# Editing a minibinder against a polymerase beta nucleotidyltransferase domain-containing protein from Bacillota

Target sequence: MASVPQPIQEIISDYLQRVGNQIKIDKVILFGSYAKGQFSNDSDLDLAVFSDDFIGMEPIERFRLLFLQAADYGLDLQPLAFTISDLTEPAGIVAEILNTGQEITITGTFRPSDEVRRG

Starting binder sequence: MKIKKSELYEKVFPIIAKVFEIAKKAKDPDEAIELIKKAIAKITEDEDPEVVRFATKAFKYFLIYLLFKKKK

Predicted structure:
Amino acid sequence: MASVPQPIQEIISDYLQRVGNQIKIDKVILFGSYAKGQFSNDSDLDLAVFSDDFIGMEPIERFRLLFLQAADYGLDLQPLAFTISDLTEPAGIVAEILNTGQEITITGTFRPSDEVRRG
Amino acid sequence: MKIKKSELYEKVFPIIAKVFEIAKKAKDPDEAIELIKKAIAKITEDEDPEVVRFATKAFKYFLIYLLFKKKK
């Protein structure tokens, strides 16, 4: 919850839950002005969404999935789609996102965790 | 009258898809940027401001994607 206001945290959680109903979200990183604490009401809410379910999707399909859900909120939600290999071999913008971003704990989307028994 | 998300998406998606198809034909990132700019300007010339705003978000998204892919 670093420097993100509570209403924005609720928007992120709700959005990620909607996306998580369609794909398995492996990791989410908040980056850009919100992660740096340098945002205004006009700033984009930049989210990097990592999922191997994107591997079979053309970039336009990834955009459709992520942005269809983003149209309901009162702020400029800007999701980017990446795969796990982009995370393990980071280059370009992914390297920048990892250096300057803030990982979001996905509490609204089910994650395999110690609290959920295997099987 | 309120515009449903499906109607907004219906208007925006063809524009986004067309811009992406044009950008995929570019031989380098600079050409892709120029093609995207020209295509967005032409496609959005007669569209509602909200459609133009959403298409601009798609431009940013696909520009980032193309630059990332070219670097990999």

All structures and outcomes here are computed predictions rather than experimental measurements.

## Mutant 1: A58->V

A58->V, in the binder's third helix, is predicted to be harmful. Alanine rests against target F63, whereas the valine mutant cannot be placed reliably on the target. Valine's branch near the backbone may suit this helical site poorly. The starting design remains the parent sequence, the best so far and the base for the next edit.

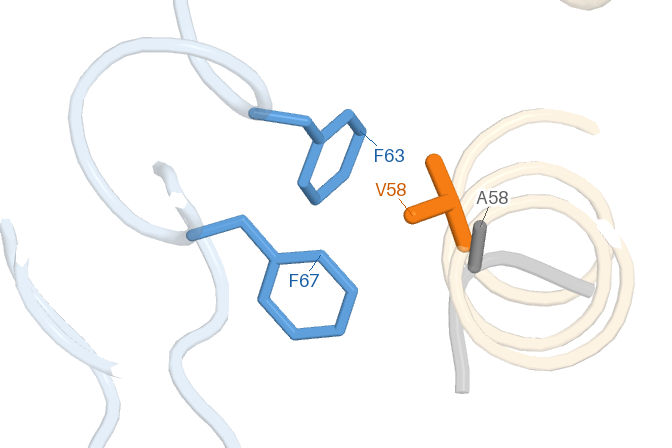
A58->V beside target F63 and F67, with the old side chain gray, the new one orange and target residues blue. Only one of the repeated predictions is pictured each time, with dashes for its possible hydrogen bonds; a bond that most other predictions lack is treated as absent in the text.

## Mutant 2: A58->L/F68->M

Pairing A58->L/F68->M in helix 3 is predicted to be harmful. Binder A58 meets target F63, and binder F68 covers target F82, D86, I93 and V94. The mutant has no dependable bound arrangement, so neither edit can be singled out.

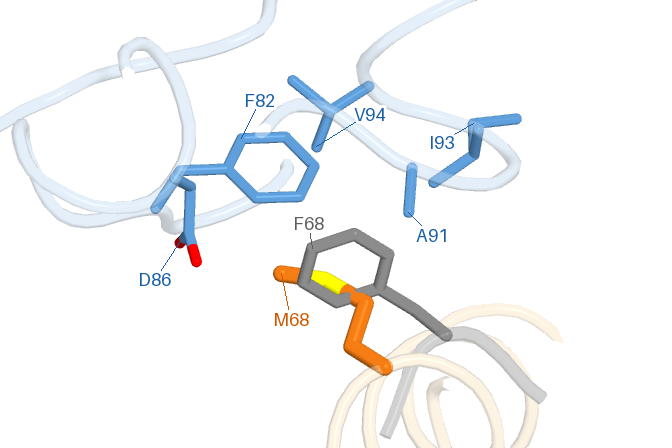
F68->M with target F82, D86, A91, I93 and V94.

## Mutant 3: Y9->F/F13->N/K57->P

The prediction for Y9->F/F13->N/K57->P is harmful. In helix 1, binder Y9 touches target R64 and L68, and binder F13 touches target I60 and R64. In helix 3, binder K57 forms a salt bridge with target D76. The mutant's placement is uncertain; proline, lacking a backbone NH, may distort helix 3.

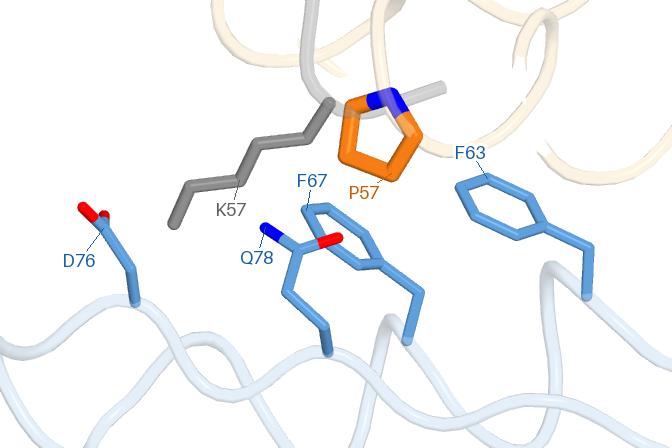
K57->P with target F63, F67, D76 and Q78.

## Mutant 4: Y9->W/F13->Y/K57->Q

Y9->W/F13->Y/K57->Q is also predicted to be harmful. Both helix 1 positions stay aromatic and glutamine suits a helix, yet no convincing complex emerges. Losing the charge opposite target D76 is one possible cause.

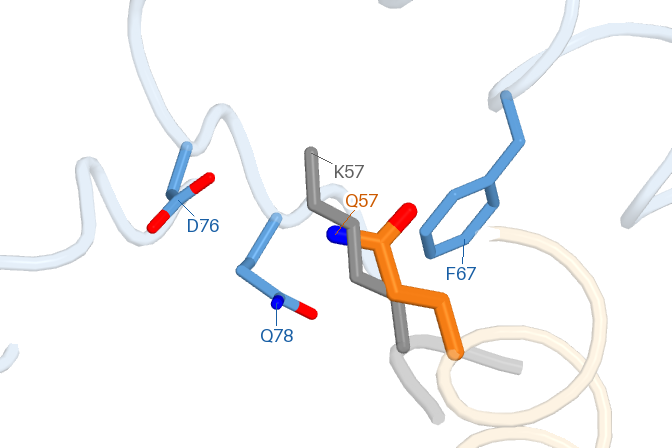
K57->Q with target F67, D76 and Q78.

## Mutant 5: F54->W

F54->W, in helix 3, is predicted to be helpful and enters the parent sequence. Phenylalanine only grazes target F67, while tryptophan lies across target F67, A70 and A71. The larger ring probably covers nonpolar surface left open by the small alanines. Elsewhere, binder K5 reaches target L68 and binder K57 hydrogen-bonds to the backbone of target L77, though binder F13 leaves target I60.

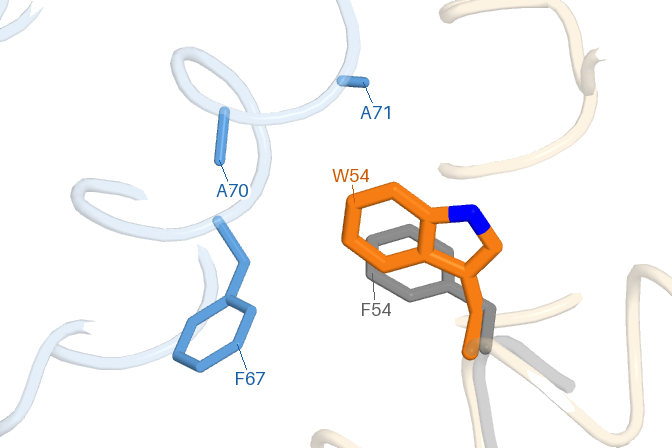
F54->W with target F67, A70 and A71.

## Mutant 6: K57->L

On its own, K57->L is predicted to be very harmful. The lysine lies against target F67, pairs with D76 and makes backbone-mediated hydrogen bonds with L77 and Q78. Leucine's side chain offers neither charge nor hydrogen bonds, which plausibly explains why the mutant finds no settled position.

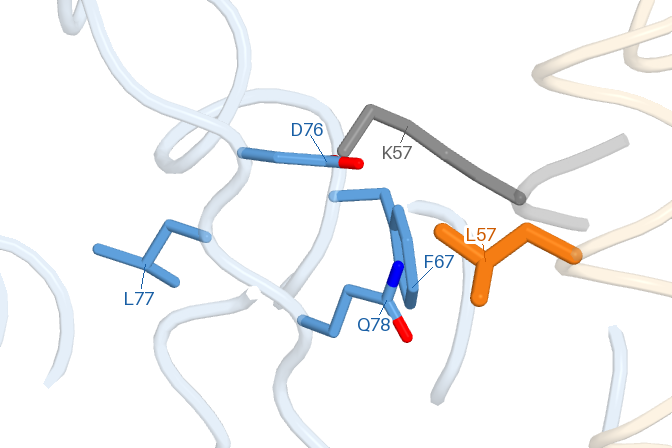
K57->L with target F67, D76, L77 and Q78.

## Mutant 7: T56->R/K57->L/F62->M

T56->R/K57->L/F62->M, all in helix 3, is predicted to be harmful. Binder T56 has no lasting target contact, and binder F62 touches target P59. The mutant's contacts are unresolved, but K57->L is the likely culprit, given its effect alone.

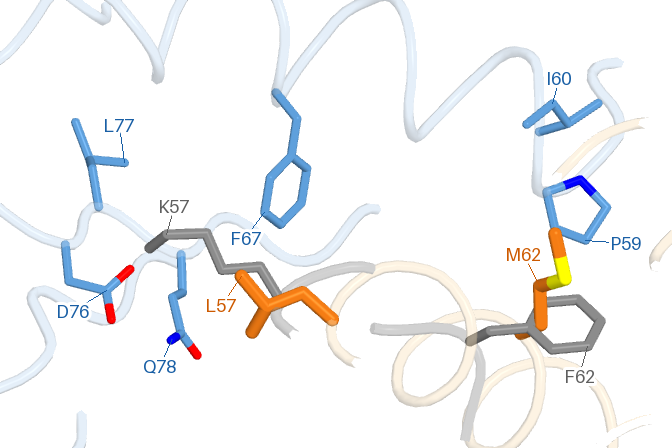
K57->L/F62->M with target P59, I60, F67, D76, L77 and Q78.

## Mutant 8: K57->L/Y65->F

K57->L/Y65->F comes out as very harmful in the prediction. Binder Y65, in helix 3, leans on target P59, but the mutant gives no trustworthy structure for comparison. Losing the lysine's polar contacts may mask any effect of Y65->F.

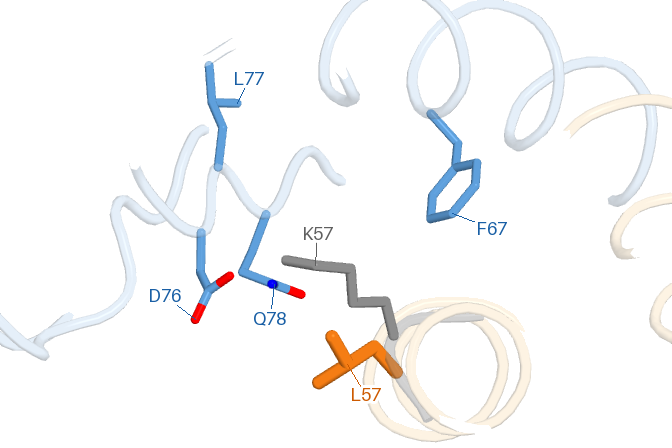
K57->L beside target F67, D76, L77 and Q78.

## Mutant 9: A58->F/F68->Q/K71->A

Together, A58->F/F68->Q/K71->A are predicted to be helpful, and all three helix 3 edits carry forward. Binder F58 reaches target I60 as well as F63. Binder Q68 trades ring contacts with target F82, D86 and V94 for hydrogen bonds to the backbone of target A91 and I93. Binder K71 rests on target G92, which alanine only brushes.

A flat ring suits the nonpolar patch, and an amide can satisfy exposed backbone groups, but the credit cannot be divided among the edits.

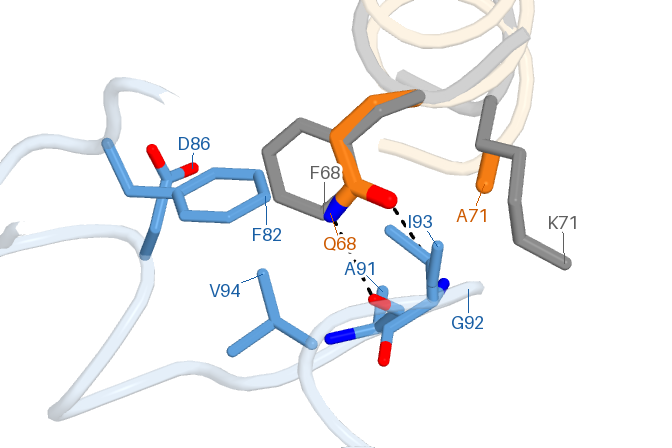
F68->Q/K71->A with target F82, D86, A91, G92, I93 and V94.

## Mutant 10: K5->M/F58->W/I64->M

K5->M/F58->W/I64->M is predicted to be very harmful. Binder K5, in helix 1, pairs with target D72, and binder I64, in helix 3, sits against target L80 and I93. With no reliable mutant complex, the lost charge and crowding by tryptophan remain possible explanations.

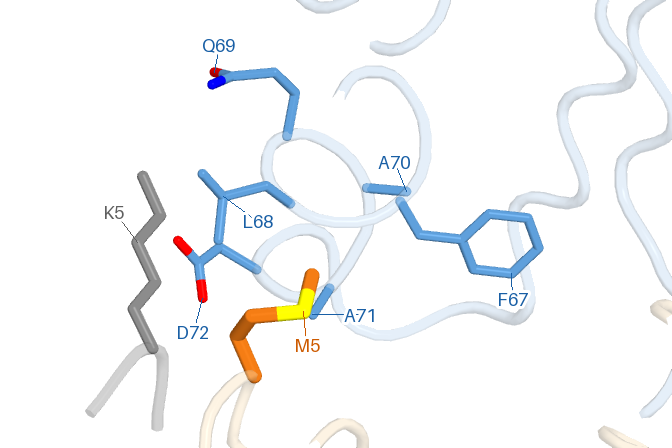
K5->M with target F67 through D72.

## Mutant 11: R53->L

R53->L, in helix 3, is predicted to be harmless, with no clear gain, and the parent sequence stays. Arginine only skims target D76 and leucine makes no persistent contact, so little seems to be at stake.

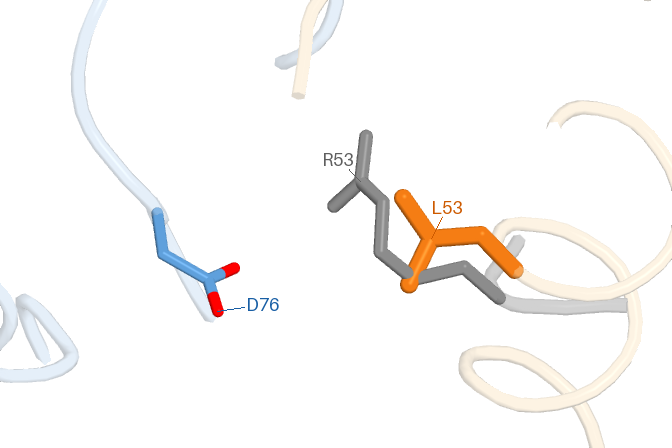
R53->L with target D76.

## Mutant 12: K5->E/Q68->H

The combination K5->E/Q68->H is predicted to be harmful. Binder E5 still touches target L68 but loses the salt bridge to D72. Binder H68 contacts target F82, D86, I93 and V94 and hydrogen-bonds to D86, giving up glutamine's bonds to the target backbone. Broader contact apparently fails to offset the losses.

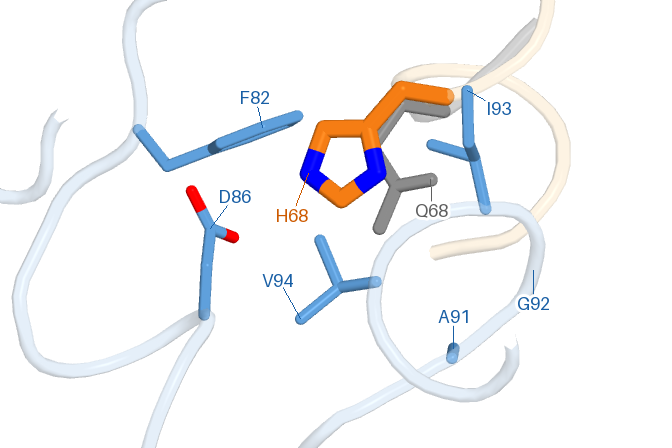
Q68->H with target F82, D86, A91, G92, I93 and V94.

## Mutant 13: K5->E/K57->Y

K5->E/K57->Y is likewise predicted to be harmful. Tyrosine keeps contact with target F63 but leaves F67, and a hydrogen bond replaces the salt bridge to target D76. The bridge to target D72 goes too, suggesting that this acidic loop prefers positive partners.

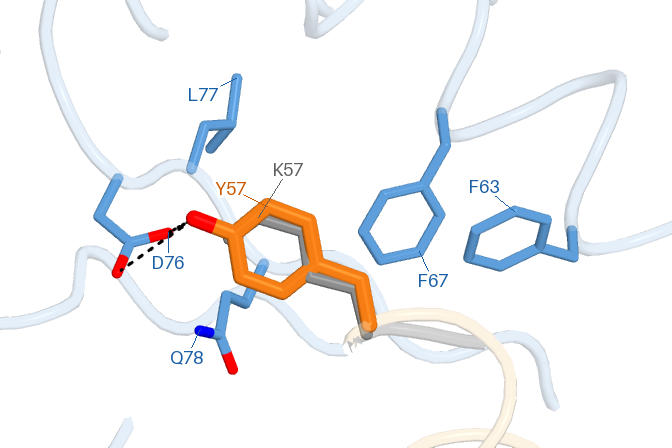
K57->Y with target F63, F67, D76, L77 and Q78.

## Mutant 14: Y61->I

Y61->I, in helix 3, is predicted to be harmful. Tyrosine spans target P59, F63, F67 and L80, whereas isoleucine retains only F67 and L80. Binder F58 picks up target P59, but the aromatic ring's reach seems hard to replace.

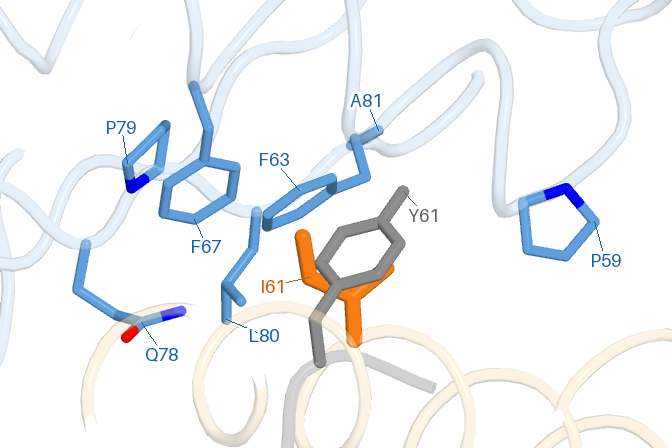
Y61->I with target residues including P59, F63, F67 and L80.

## Mutant 15: I64->V

The prediction for I64->V is harmless, with about no change, so it is not adopted. Valine keeps target L80 and I93 and adds F82, while binder K57 loses target F63. Either branched nonpolar residue appears to fit.

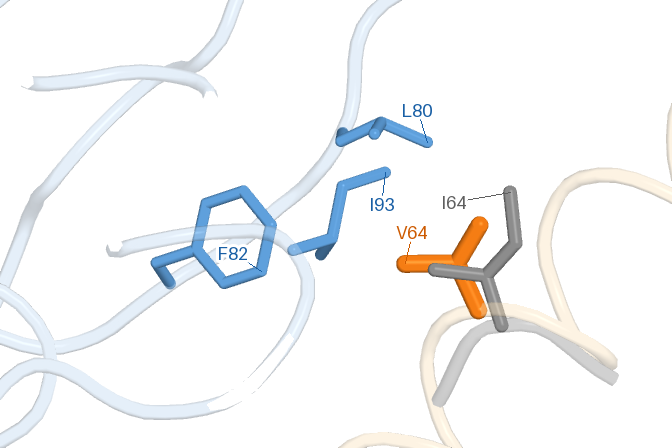
I64->V with target L80, F82 and I93.

## Mutant 16: K24->N/R53->F/F58->M

K24->N/R53->F/F58->M is predicted to be harmful. In helix 1, binder N24 loses lysine's salt bridge to target E58. Binder M58 keeps target F63 but loses I60, and binder F53 presses against target D76, a poor chemical match for a nonpolar ring. Any of these could contribute.

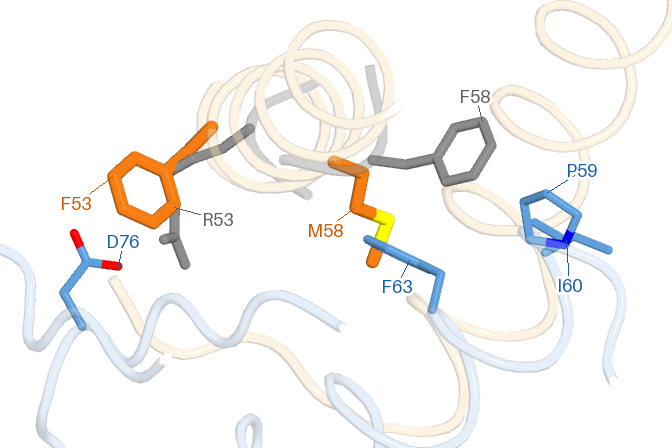
R53->F/F58->M with target P59, I60, F63 and D76.

## Mutant 17: M1->S

M1->S, in the binder's N-terminal loop, is predicted to be helpful and joins the parent sequence. Neither residue holds a consistent target contact in this comparison, so the contacts do not explain the gain.

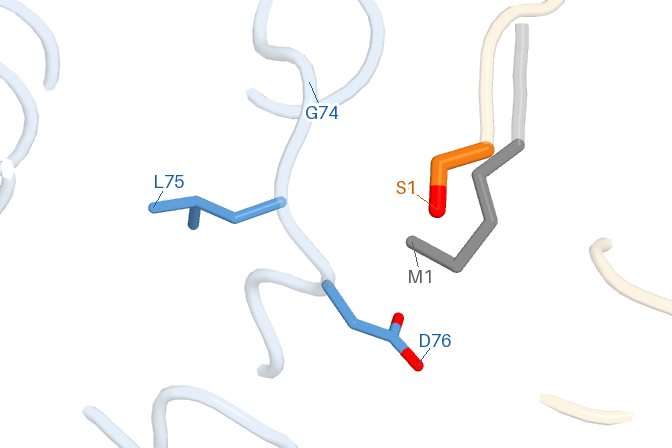
M1->S with target G74, L75 and D76.

## Mutant 18: F62->M/Y65->F

F62->M/Y65->F is predicted to be helpful, and both edits are kept. Both positions touch target P59 before and after, while binder R53 loses a salt bridge to target D76. Flexible methionine and a less polar ring may fit the proline better, though the contacts do not establish this. Both edits appeared earlier alongside K57->L, a reminder that a harmful combination can contain usable edits.

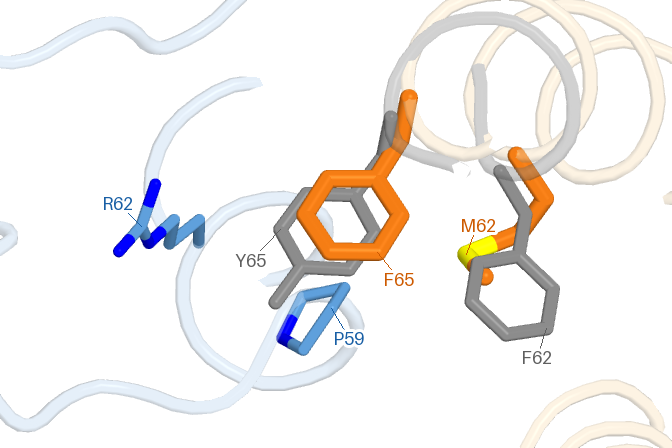
F62->M/Y65->F with target P59 and R62.

## The resulting design

Mutant 18 is the best overall and is predicted to be far better than the start: SKIKKSELYEKVFPIIAKVFEIAKKAKDPDEAIELIKKAIAKITEDEDPEVVRWATKFFKYMLIFLLQKKAK

It carries M1->S/F54->W/A58->F/F62->M/Y65->F/F68->Q/K71->A. In its confidently modelled interface, binder S1 now makes backbone hydrogen bonds with target L75 and D76.

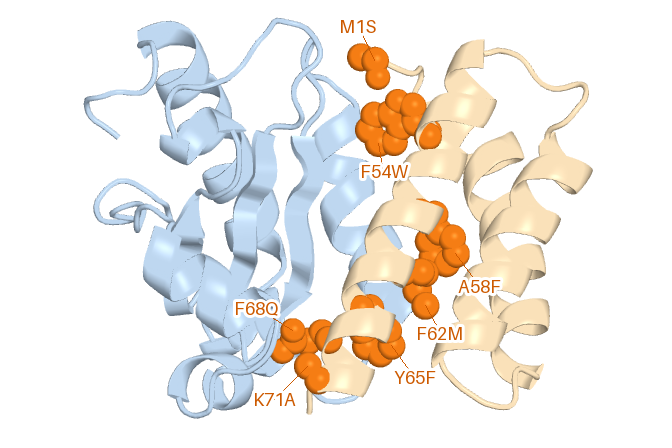
The whole final complex, with the target pale blue, the binder pale orange and side chains that differ from the start as orange spheres.

## What this target wants from a binder

The predictions favor an interface carried mainly by helix 3. Aromatic binder residues W54, F58 and Y61 cover the target's nonpolar helix around I60, F63, F67 and A71, with single edits supporting W54 and Y61. Nonpolar M62 and F65 on the binder meet target P59, and isoleucine or valine at binder position 64 suits target L80 and I93.

Around this core, they favor positive side chains facing the target's acids. The clearest case is binder K57 with target D76. The final model also pairs binder K5 with target D72, binder K60 with target D44 and D46, and binder K72 with target D86. Glutamine at binder position 68 supplies hydrogen bonds to the target backbone, and serine is preferred to methionine at position 1.

The predictions argue against removing the charge at binder position 57 or trading the ring at 61 for isoleucine. Replacing binder K5 also looks risky, though it is tested only in combinations. At binder position 58, hydrophobicity alone seems insufficient: valine is harmful by itself, and leucine, methionine and tryptophan appear only in harmful mutants, leaving phenylalanine as the favored choice.